# Side-chain swaps in an antibody against an Acinetobacter DUF7668 protein

The starting design is an antibody Fv modelled against a DUF7668 domain-containing protein from Acinetobacter.

Target: MITDVPVVYDKETASQVPTVWRETLIRIVEAFKNNDLSAISRIEGVQNIELEHLQEIAENITDYGETLVSLPDETWKTSQALWMGFCWDVILDLFTEREGRSDLILSIRVFETDGVFDYSIQDIYVP

Starting design: VH: EVQLVQSGAEVKKPGSSVKVSCKASGYTFNKYEISWVRQAPGQGLEWMGEIKPKFGTTYYAQKFQGRVTITADESTSTAYMELSSLRSEDTAVYYCARSDRRFKANLAYWGQGTLVTVSS VL: NFMLTQPHSVSESPGKTVTISCTRSSGDIGSKRVQWYQQRPGSAPTTVIYRNNERPSGVPDRFSGSIDSSSNSASLTISGLKTEDEADYYCQSVDIFFRQLVFGGGTKLTVL

Predicted structure:
Amino acid sequence: MITDVPVVYDKETASQVPTVWRETLIRIVEAFKNNDLSAISRIEGVQNIELEHLQEIAENITDYGETLVSLPDETWKTSQALWMGFCWDVILDLFTEREGRSDLILSIRVFETDGVFDYSIQDIYVP
Amino acid sequence: EVQLVQSGAEVKKPGSSVKVSCKASGYTFNKYEISWVRQAPGQGLEWMGEIKPKFGTTYYAQKFQGRVTITADESTSTAYMELSSLRSEDTAVYYCARSDRRFKANLAYWGQGTLVTVSS
Amino acid sequence: NFMLTQPHSVSESPGKTVTISCTRSSGDIGSKRVQWYQQRPGSAPTTVIYRNNERPSGVPDRFSGSIDSSSNSASLTISGLKTEDEADYYCQSVDIFFRQLVFGGGTKLTVL
Repeated sequence: MITDVPVVYDKETASQVPTVWRETLIRIVEAFKNNDLSAISRIEGVQNIELEHLQEIAENITDYGETLVSLPDETWKTSQALWMGFCWDVILDLFTEREGRSDLILSIRVFETDGVFDYSIQDIYVP
Repeated sequence: EVQLVQSGAEVKKPGSSVKVSCKASGYTFNKYEISWVRQAPGQGLEWMGEIKPKFGTTYYAQKFQGRVTITADESTSTAYMELSSLRSEDTAVYYCARSDRRFKANLAYWGQGTLVTVSS
Repeated sequence: NFMLTQPHSVSESPGKTVTISCTRSSGDIGSKRVQWYQQRPGSAPTTVIYRNNERPSGVPDRFSGSIDSSSNSASLTISGLKTEDEADYYCQSVDIFFRQLVFGGGTKLTVL
């Protein structure tokens, strides 16, 4: 049973990642896992991002030296979102074949306009 | 070998600005973040901000937001930190430091430091 | 925003073991994000531990790092103390959401 996690507007306390964002986040990770950067532009709600920036993110994954896997349900137990007053900062734990939970995170900003969410990819890196 | 060589000591009056340089060598300049860290006399280390030179992406410590500007010139492999509206409590040694390639929060290489003295 | 609290000073005899604590005020200290720096007077800091317990090349294995989740703290342990270990030690971590590197207040280690 998947518990619905609501969107939270609390600047003081990080929350679990809201359920409503999870499908989009999964699609973003799949694009990087498959090294299919062109797929990013086809994901509904994902803001434009310069190709050079996407390539830099892909280089960070390559430099890390492990193979990403599809996001397991475990990521939702540790990944977090924080309301910043105008958007959410989301830190999503990534997983690799050899390590399981890796040192890599996906950093995303989420914006809301009239109940519709937009996603801005910031980076994949080891903080 | 990785080296970070900083500009020389400066004496400034309150209300002025200072710009410290950090010339990097021995690695591919635009692949690594450069942080600026200061240390007032007898005090601890205080992170001021960072830049990733390739895209000019910057992050600033909240305390310095609005007063600090960090820039980089790829053609000279040099990072700069400019601190404005100087006060006597800004008297400190200012360090540049390069992040580790894989683990960004690890400041793996440091410059020699630049003493900035702010006095009336 | 969080703070890292260290004791102001610690001292111990040569050959003995010392532990320097680093307590995080809010948010989880855990997970591979604590660095430790050594600084001698007049010199820039150098990393002795990163990612909680990893040593850079050239750092002796008598330096080790650990995490205690129950007290939300990190520790630097130096065994077989030598007089050259006398220095200031800083812990450092990152605030992921605001991208802020945070240093502890520093600990003066005296070897007597």

All structures and changes in binding here are predictions, not measurements. Numbering is sequential along each chain. Antibody residues are marked heavy or light, and all others belong to the target.

Heavy K52 and K54 form salt bridges with E56, and heavy R101 with D63, along an acidic helical surface. Heavy F103 and K104 rest on the target's last strand, at V126 and Y125. Light I96, F97 and F98 cover a hydrophobic patch around L82 and I91, while light R51 pairs with D103 in a loop.

## Heavy A105->L + light R51->L

Heavy A105 grazes P127, and light R51 holds its salt bridge with D103. The pair is worth a look because it is predicted to impair binding. Heavy L105 packs against P127, but that probably cannot repay the lost bridge. The starting design stays.

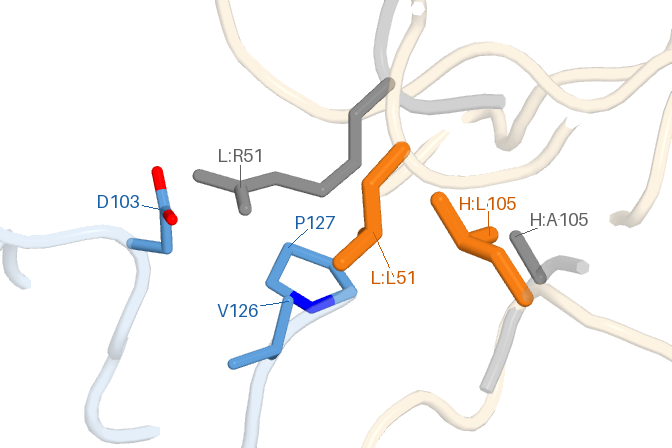
Light R51->L + heavy A105->L, with old side chains gray, new ones orange, and target D103, V126 and P127 blue. Here and below, any dashes link polar atoms that lie close in one sampled model; a bond that most other predictions lack is treated as absent in the text.

## Heavy F103->I + light R33->N

Heavy F103 lies against V126, while light R33 has no steady partner. Predicted binding is greatly enhanced by these swaps, and both carry forward. Heavy I103 keeps the V126 contact, and light N33 hydrogen-bonds to D103. The compact hydrophobe, the short polar group or both may fit better.

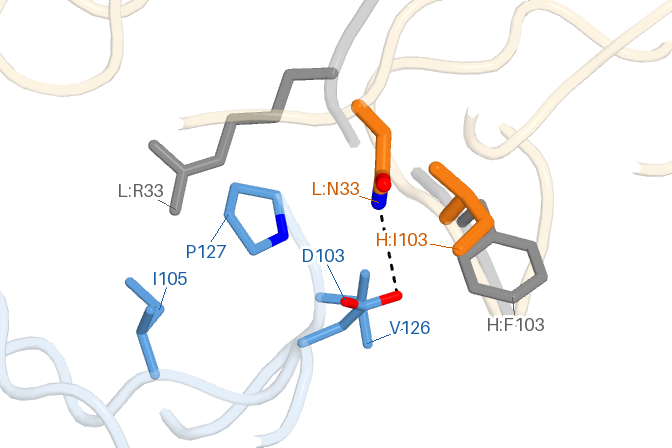
Heavy F103->I + light R33->N with target D103, I105, V126 and P127.

## Heavy K54->H + light V94->M

Heavy K54 bridges to E52 and E56, and light V94 touches P127. Versus the best design so far, this candidate is predicted to be about an equally good binder, and it is not kept. Histidine hydrogen-bonds to E52, and methionine reaches Y125 as well as P127. Added packing may offset the lost salt bridges.

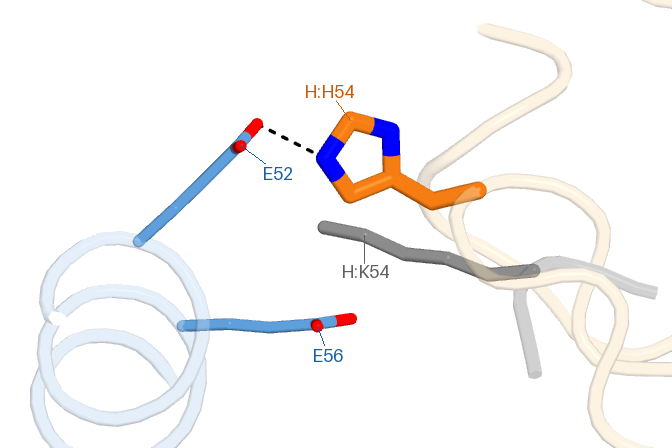
Heavy K54->H with target E52 and E56.

## Heavy F55->Y + light V94->I

Heavy F55 rests on H53, and light V94 on P127. With these swaps, modelled binding appears enhanced, so both carry forward. Neither new side chain holds a steady contact. Heavy K104 gains packing with P127, but the contacts do not clearly explain the improvement.

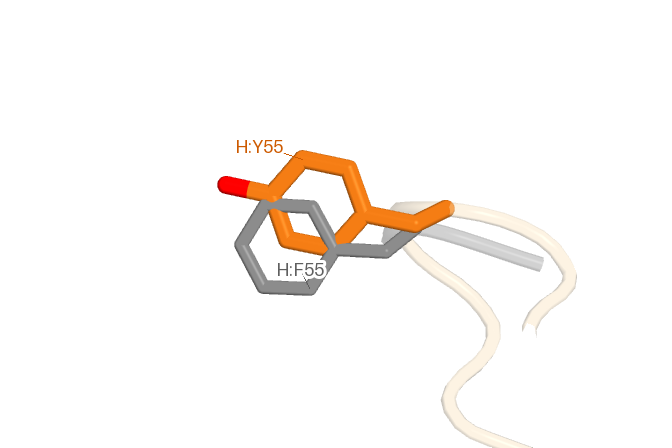
Heavy F55->Y, with the old binder overlaid on the new pose and no target residue near enough to draw.

## Heavy I103->M + light S31->Q

Heavy I103 contacts V126, and light S31 brushes target R101. We'd expect this candidate to bind more weakly than the best design so far. Methionine reaches V126 and P127, while glutamine makes only glancing contacts. Light R51 loses its links to Y64 and E99, perhaps reflecting a disturbed local fit.

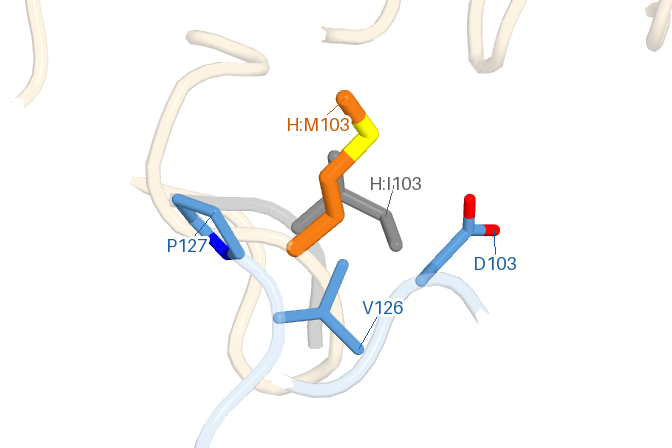
Heavy I103->M with target D103, V126 and P127.

## Heavy R101->H + light R51->S

Heavy R101 pairs with D63, while light R51 bridges to E99 and D103 and hydrogen-bonds to Y64. These swaps deserve attention because they are predicted to impair binding severely. Histidine still hydrogen-bonds to D63, but serine finds no partner, and light N33 releases D103. Losing positive charge at two acidic sites is a likely cause.

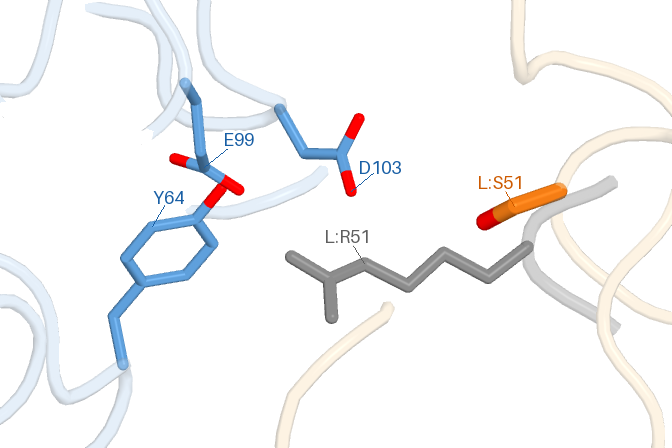
Light R51->S with target Y64, E99 and D103.

## Heavy I103->W + light R51->Q

Here the swaps replace heavy I103, on V126, and light R51, which engages Y64, E99 and D103. Computed binding is greatly diminished. No reliable pose emerges, so crowding by tryptophan and loss of the arginine's charge remain guesses at the cause.

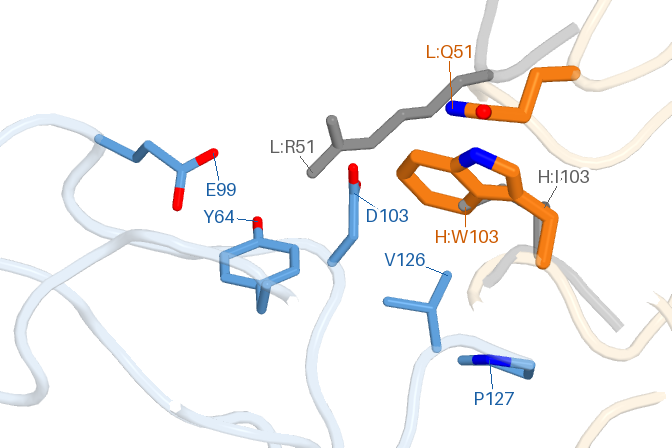
Heavy I103->W + light R51->Q with target Y64, E99, D103, V126 and P127.

## Heavy E33->Y + heavy R101->K + light K32->T + light N33->P

Heavy E33 lacks a steady contact, and heavy R101 pairs with D63. Light K32 touches P127 near the like-charged target R101, and light N33 bonds to D103. The prediction makes this a far weaker binder than the best design so far.

The pose shifts. Tyrosine hydrogen-bonds to D123, but the other new residues make faint contacts at most. Proline cannot donate the hydrogen bond to D103 and may distort its loop, though no swap is isolated.

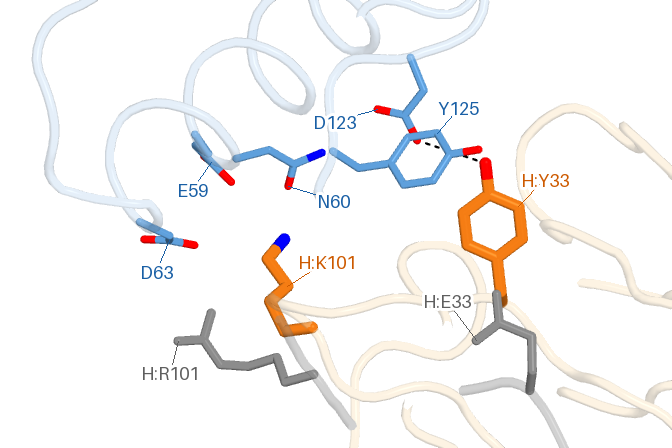
Heavy R101->K + heavy E33->Y with target E59, N60, D63, D123 and Y125.

## Heavy R102->Y + light G30->P + light R51->G + light F98->Y

Heavy R102 skims D63, Y64 and V126, and light G30 skims target R101. Light R51 holds Y64, E99 and D103, while light F98 covers L82. With these swaps, predicted binding appears sharply diminished. Heavy Y102 settles against Y64 and V126, but light P30 and G51 lack steady contacts and light Y98 only grazes the target. The missing arginine bridges plausibly contribute.

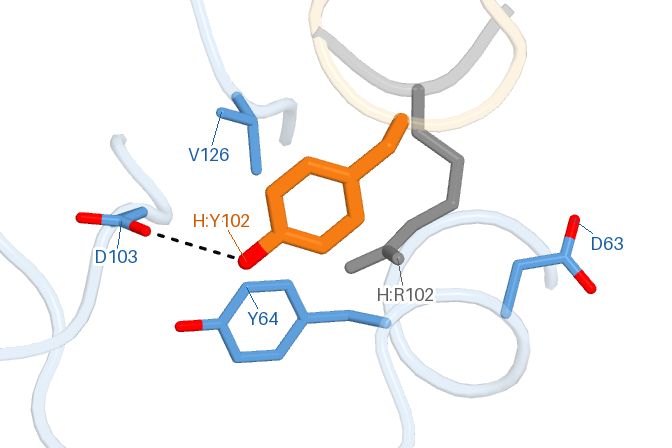
Heavy R102->Y with target D63, Y64, D103 and V126.

## Heavy R101->Y + heavy R102->E + light N33->H + light R51->N

Heavy R101 pairs with D63, with heavy R102 loosely alongside. Light N33 and R51 both engage D103. We'd expect much weaker binding than for the best design so far. Tyrosine hydrogen-bonds to N60 and D63, and histidine to D103, while glutamate and asparagine make little contact. Removing three positive charges and adding a negative one probably suits this acidic surface poorly.

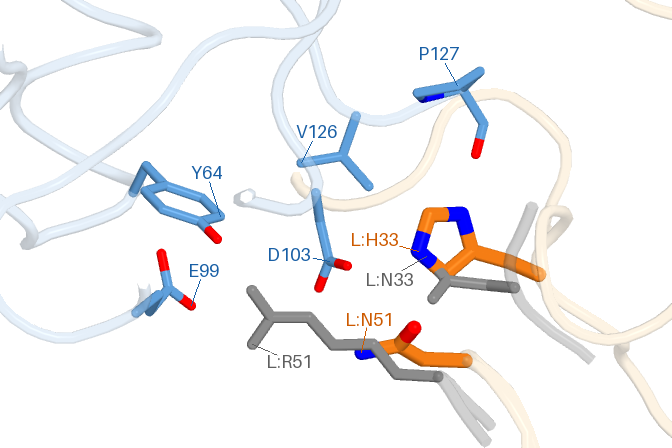
Light N33->H + light R51->N with target Y64, E99, D103, V126 and P127.

## Heavy R102->K + heavy A105->G + light N33->Q + light R51->P

Heavy R102 lies loosely by D63, and heavy A105 by P127, while light N33 and R51 hold D103. This combination is instructive because it is predicted to impair binding greatly. Lysine bonds to the backbone of D63 and glycine still grazes P127, but both light positions let go of D103, the likeliest cost.

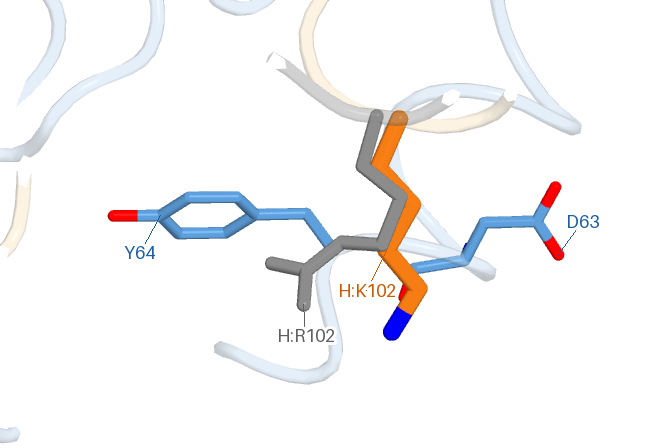
Heavy R102->K with target D63 and Y64.

## Heavy R102->I + heavy I103->V

Here heavy R102 only brushes D63, Y64 and V126, and heavy I103 sits on V126. Predicted binding is essentially unaffected by the swaps, and neither is kept. Heavy I102 packs against N60, D63 and V126 and forms a backbone hydrogen bond with V126, which valine also touches. Losses elsewhere, including the bridge from light R51 to E99, may cancel these gains.

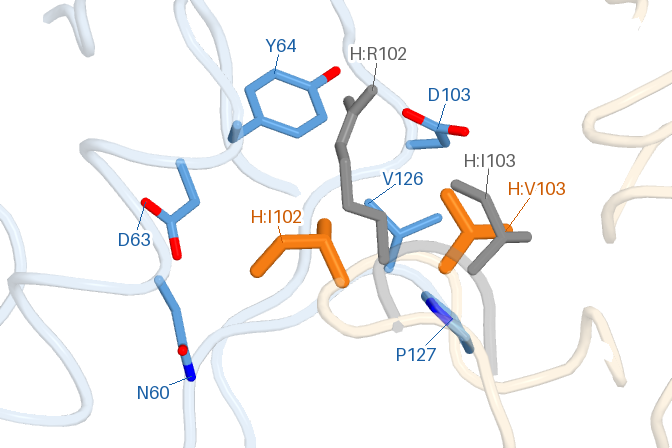
Heavy R102->I + heavy I103->V with target N60, D63, Y64 and V126.

## Heavy K104->I + light I29->Y

Heavy K104 lies across Y125 and P127, its backbone bonded to that of V126. Light I29 has no steady contact. Versus the best design so far, this candidate is modelled as the weaker binder. Isoleucine retains Y125 and the backbone bond but loses P127, and tyrosine finds no partner. Reduced packing or lost charge near D123 could be responsible.

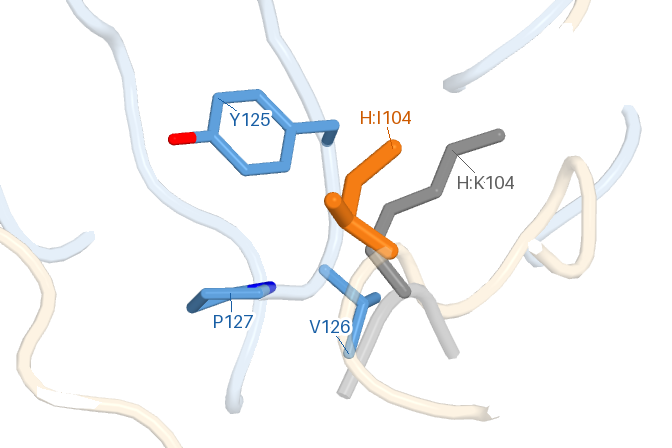
Heavy K104->I with target Y125, V126 and P127.

## Light I96->V + light F97->Y

Light I96 contacts I91 and P127, while light F97 nestles among A14, Q80, A81, L82, D89 and I91. With both swaps present, computed binding appears diminished. Valine keeps both partners, but tyrosine loses A81, D89 and I91, suggesting that its hydroxyl is poorly accommodated.

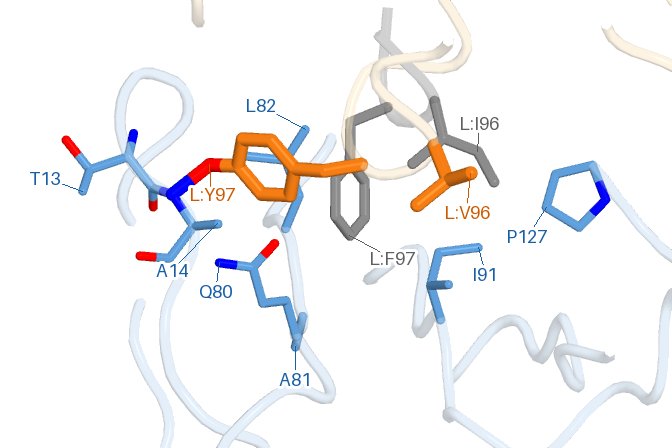
Light F97->Y + light I96->V with target A14, Q80, A81, L82, I91 and P127.

## Heavy Y55->F + heavy R101->K + heavy R102->V + light K32->T

Heavy Y55 lacks a steady partner, heavy R101 pairs with D63, and heavy R102 skims D63, Y64 and V126. Light K32 touches P127 near target R101. We'd expect stronger binding than for the best design so far, and all four swaps are kept.

Phenylalanine packs against H53 and E56, and lysine hydrogen-bonds to N60. Valine fits among N60, D63, Y64 and V126, with a backbone bond to V126. Threonine keeps P127 without the charge clash, and heavy K31 gains bridges to E56 and E59. Better packing and less repulsion may both help, but no single swap can take the credit.

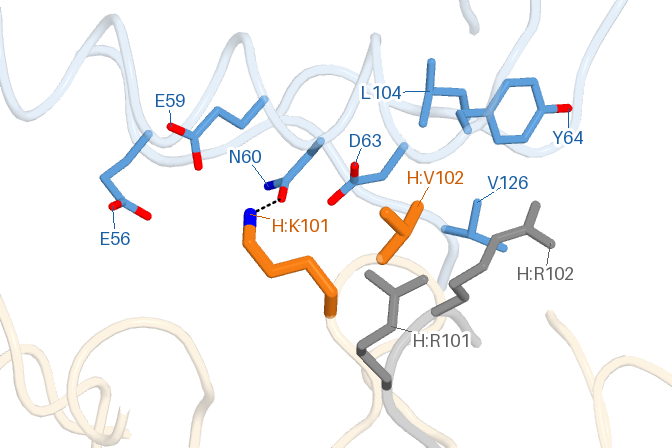
Heavy R102->V + heavy R101->K with target N60, D63, Y64 and V126.

## What this target wants from a binder

The last candidate is the best overall, with predicted binding far stronger than the start's. It carries heavy R101->K + R102->V + F103->I and light K32->T + R33->N + V94->I, with heavy 55 back at phenylalanine.

Final design: VH: EVQLVQSGAEVKKPGSSVKVSCKASGYTFNKYEISWVRQAPGQGLEWMGEIKPKFGTTYYAQKFQGRVTITADESTSTAYMELSSLRSEDTAVYYCARSDKVIKANLAYWGQGTLVTVSS VL: NFMLTQPHSVSESPGKTVTISCTRSSGDIGSTNVQWYQQRPGSAPTTVIYRNNERPSGVPDRFSGSIDSSSNSASLTISGLKTEDEADYYCQSIDIFFRQLVFGGGTKLTVL

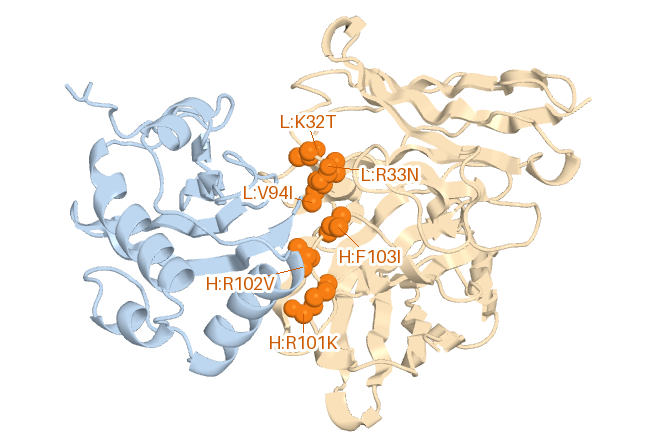
The final complex, with the target pale blue, the binder pale orange and side chains that differ from the start as orange spheres.

The predictions favor positive charge facing the acidic surfaces: lysines at heavy 31, 52 and 54 around E56, lysine at heavy 104 by D123 and Y125, and arginine at light 51 against D103, supported by light N33. They also favor compact, branched hydrophobes at heavy 102 and 103 around V126, with light I96, F97 and F98 over the L82 and I91 patch. A neutral residue seems to suit light 32, near target R101.

The clearest thing to avoid is replacing light R51, since every candidate that does so is predicted to bind less well. Proline at light 33, longer or bulkier residues at heavy 103, and tyrosine at light 97 also look unfavorable. Because the swaps always come in groups, each of these preferences remains an inference.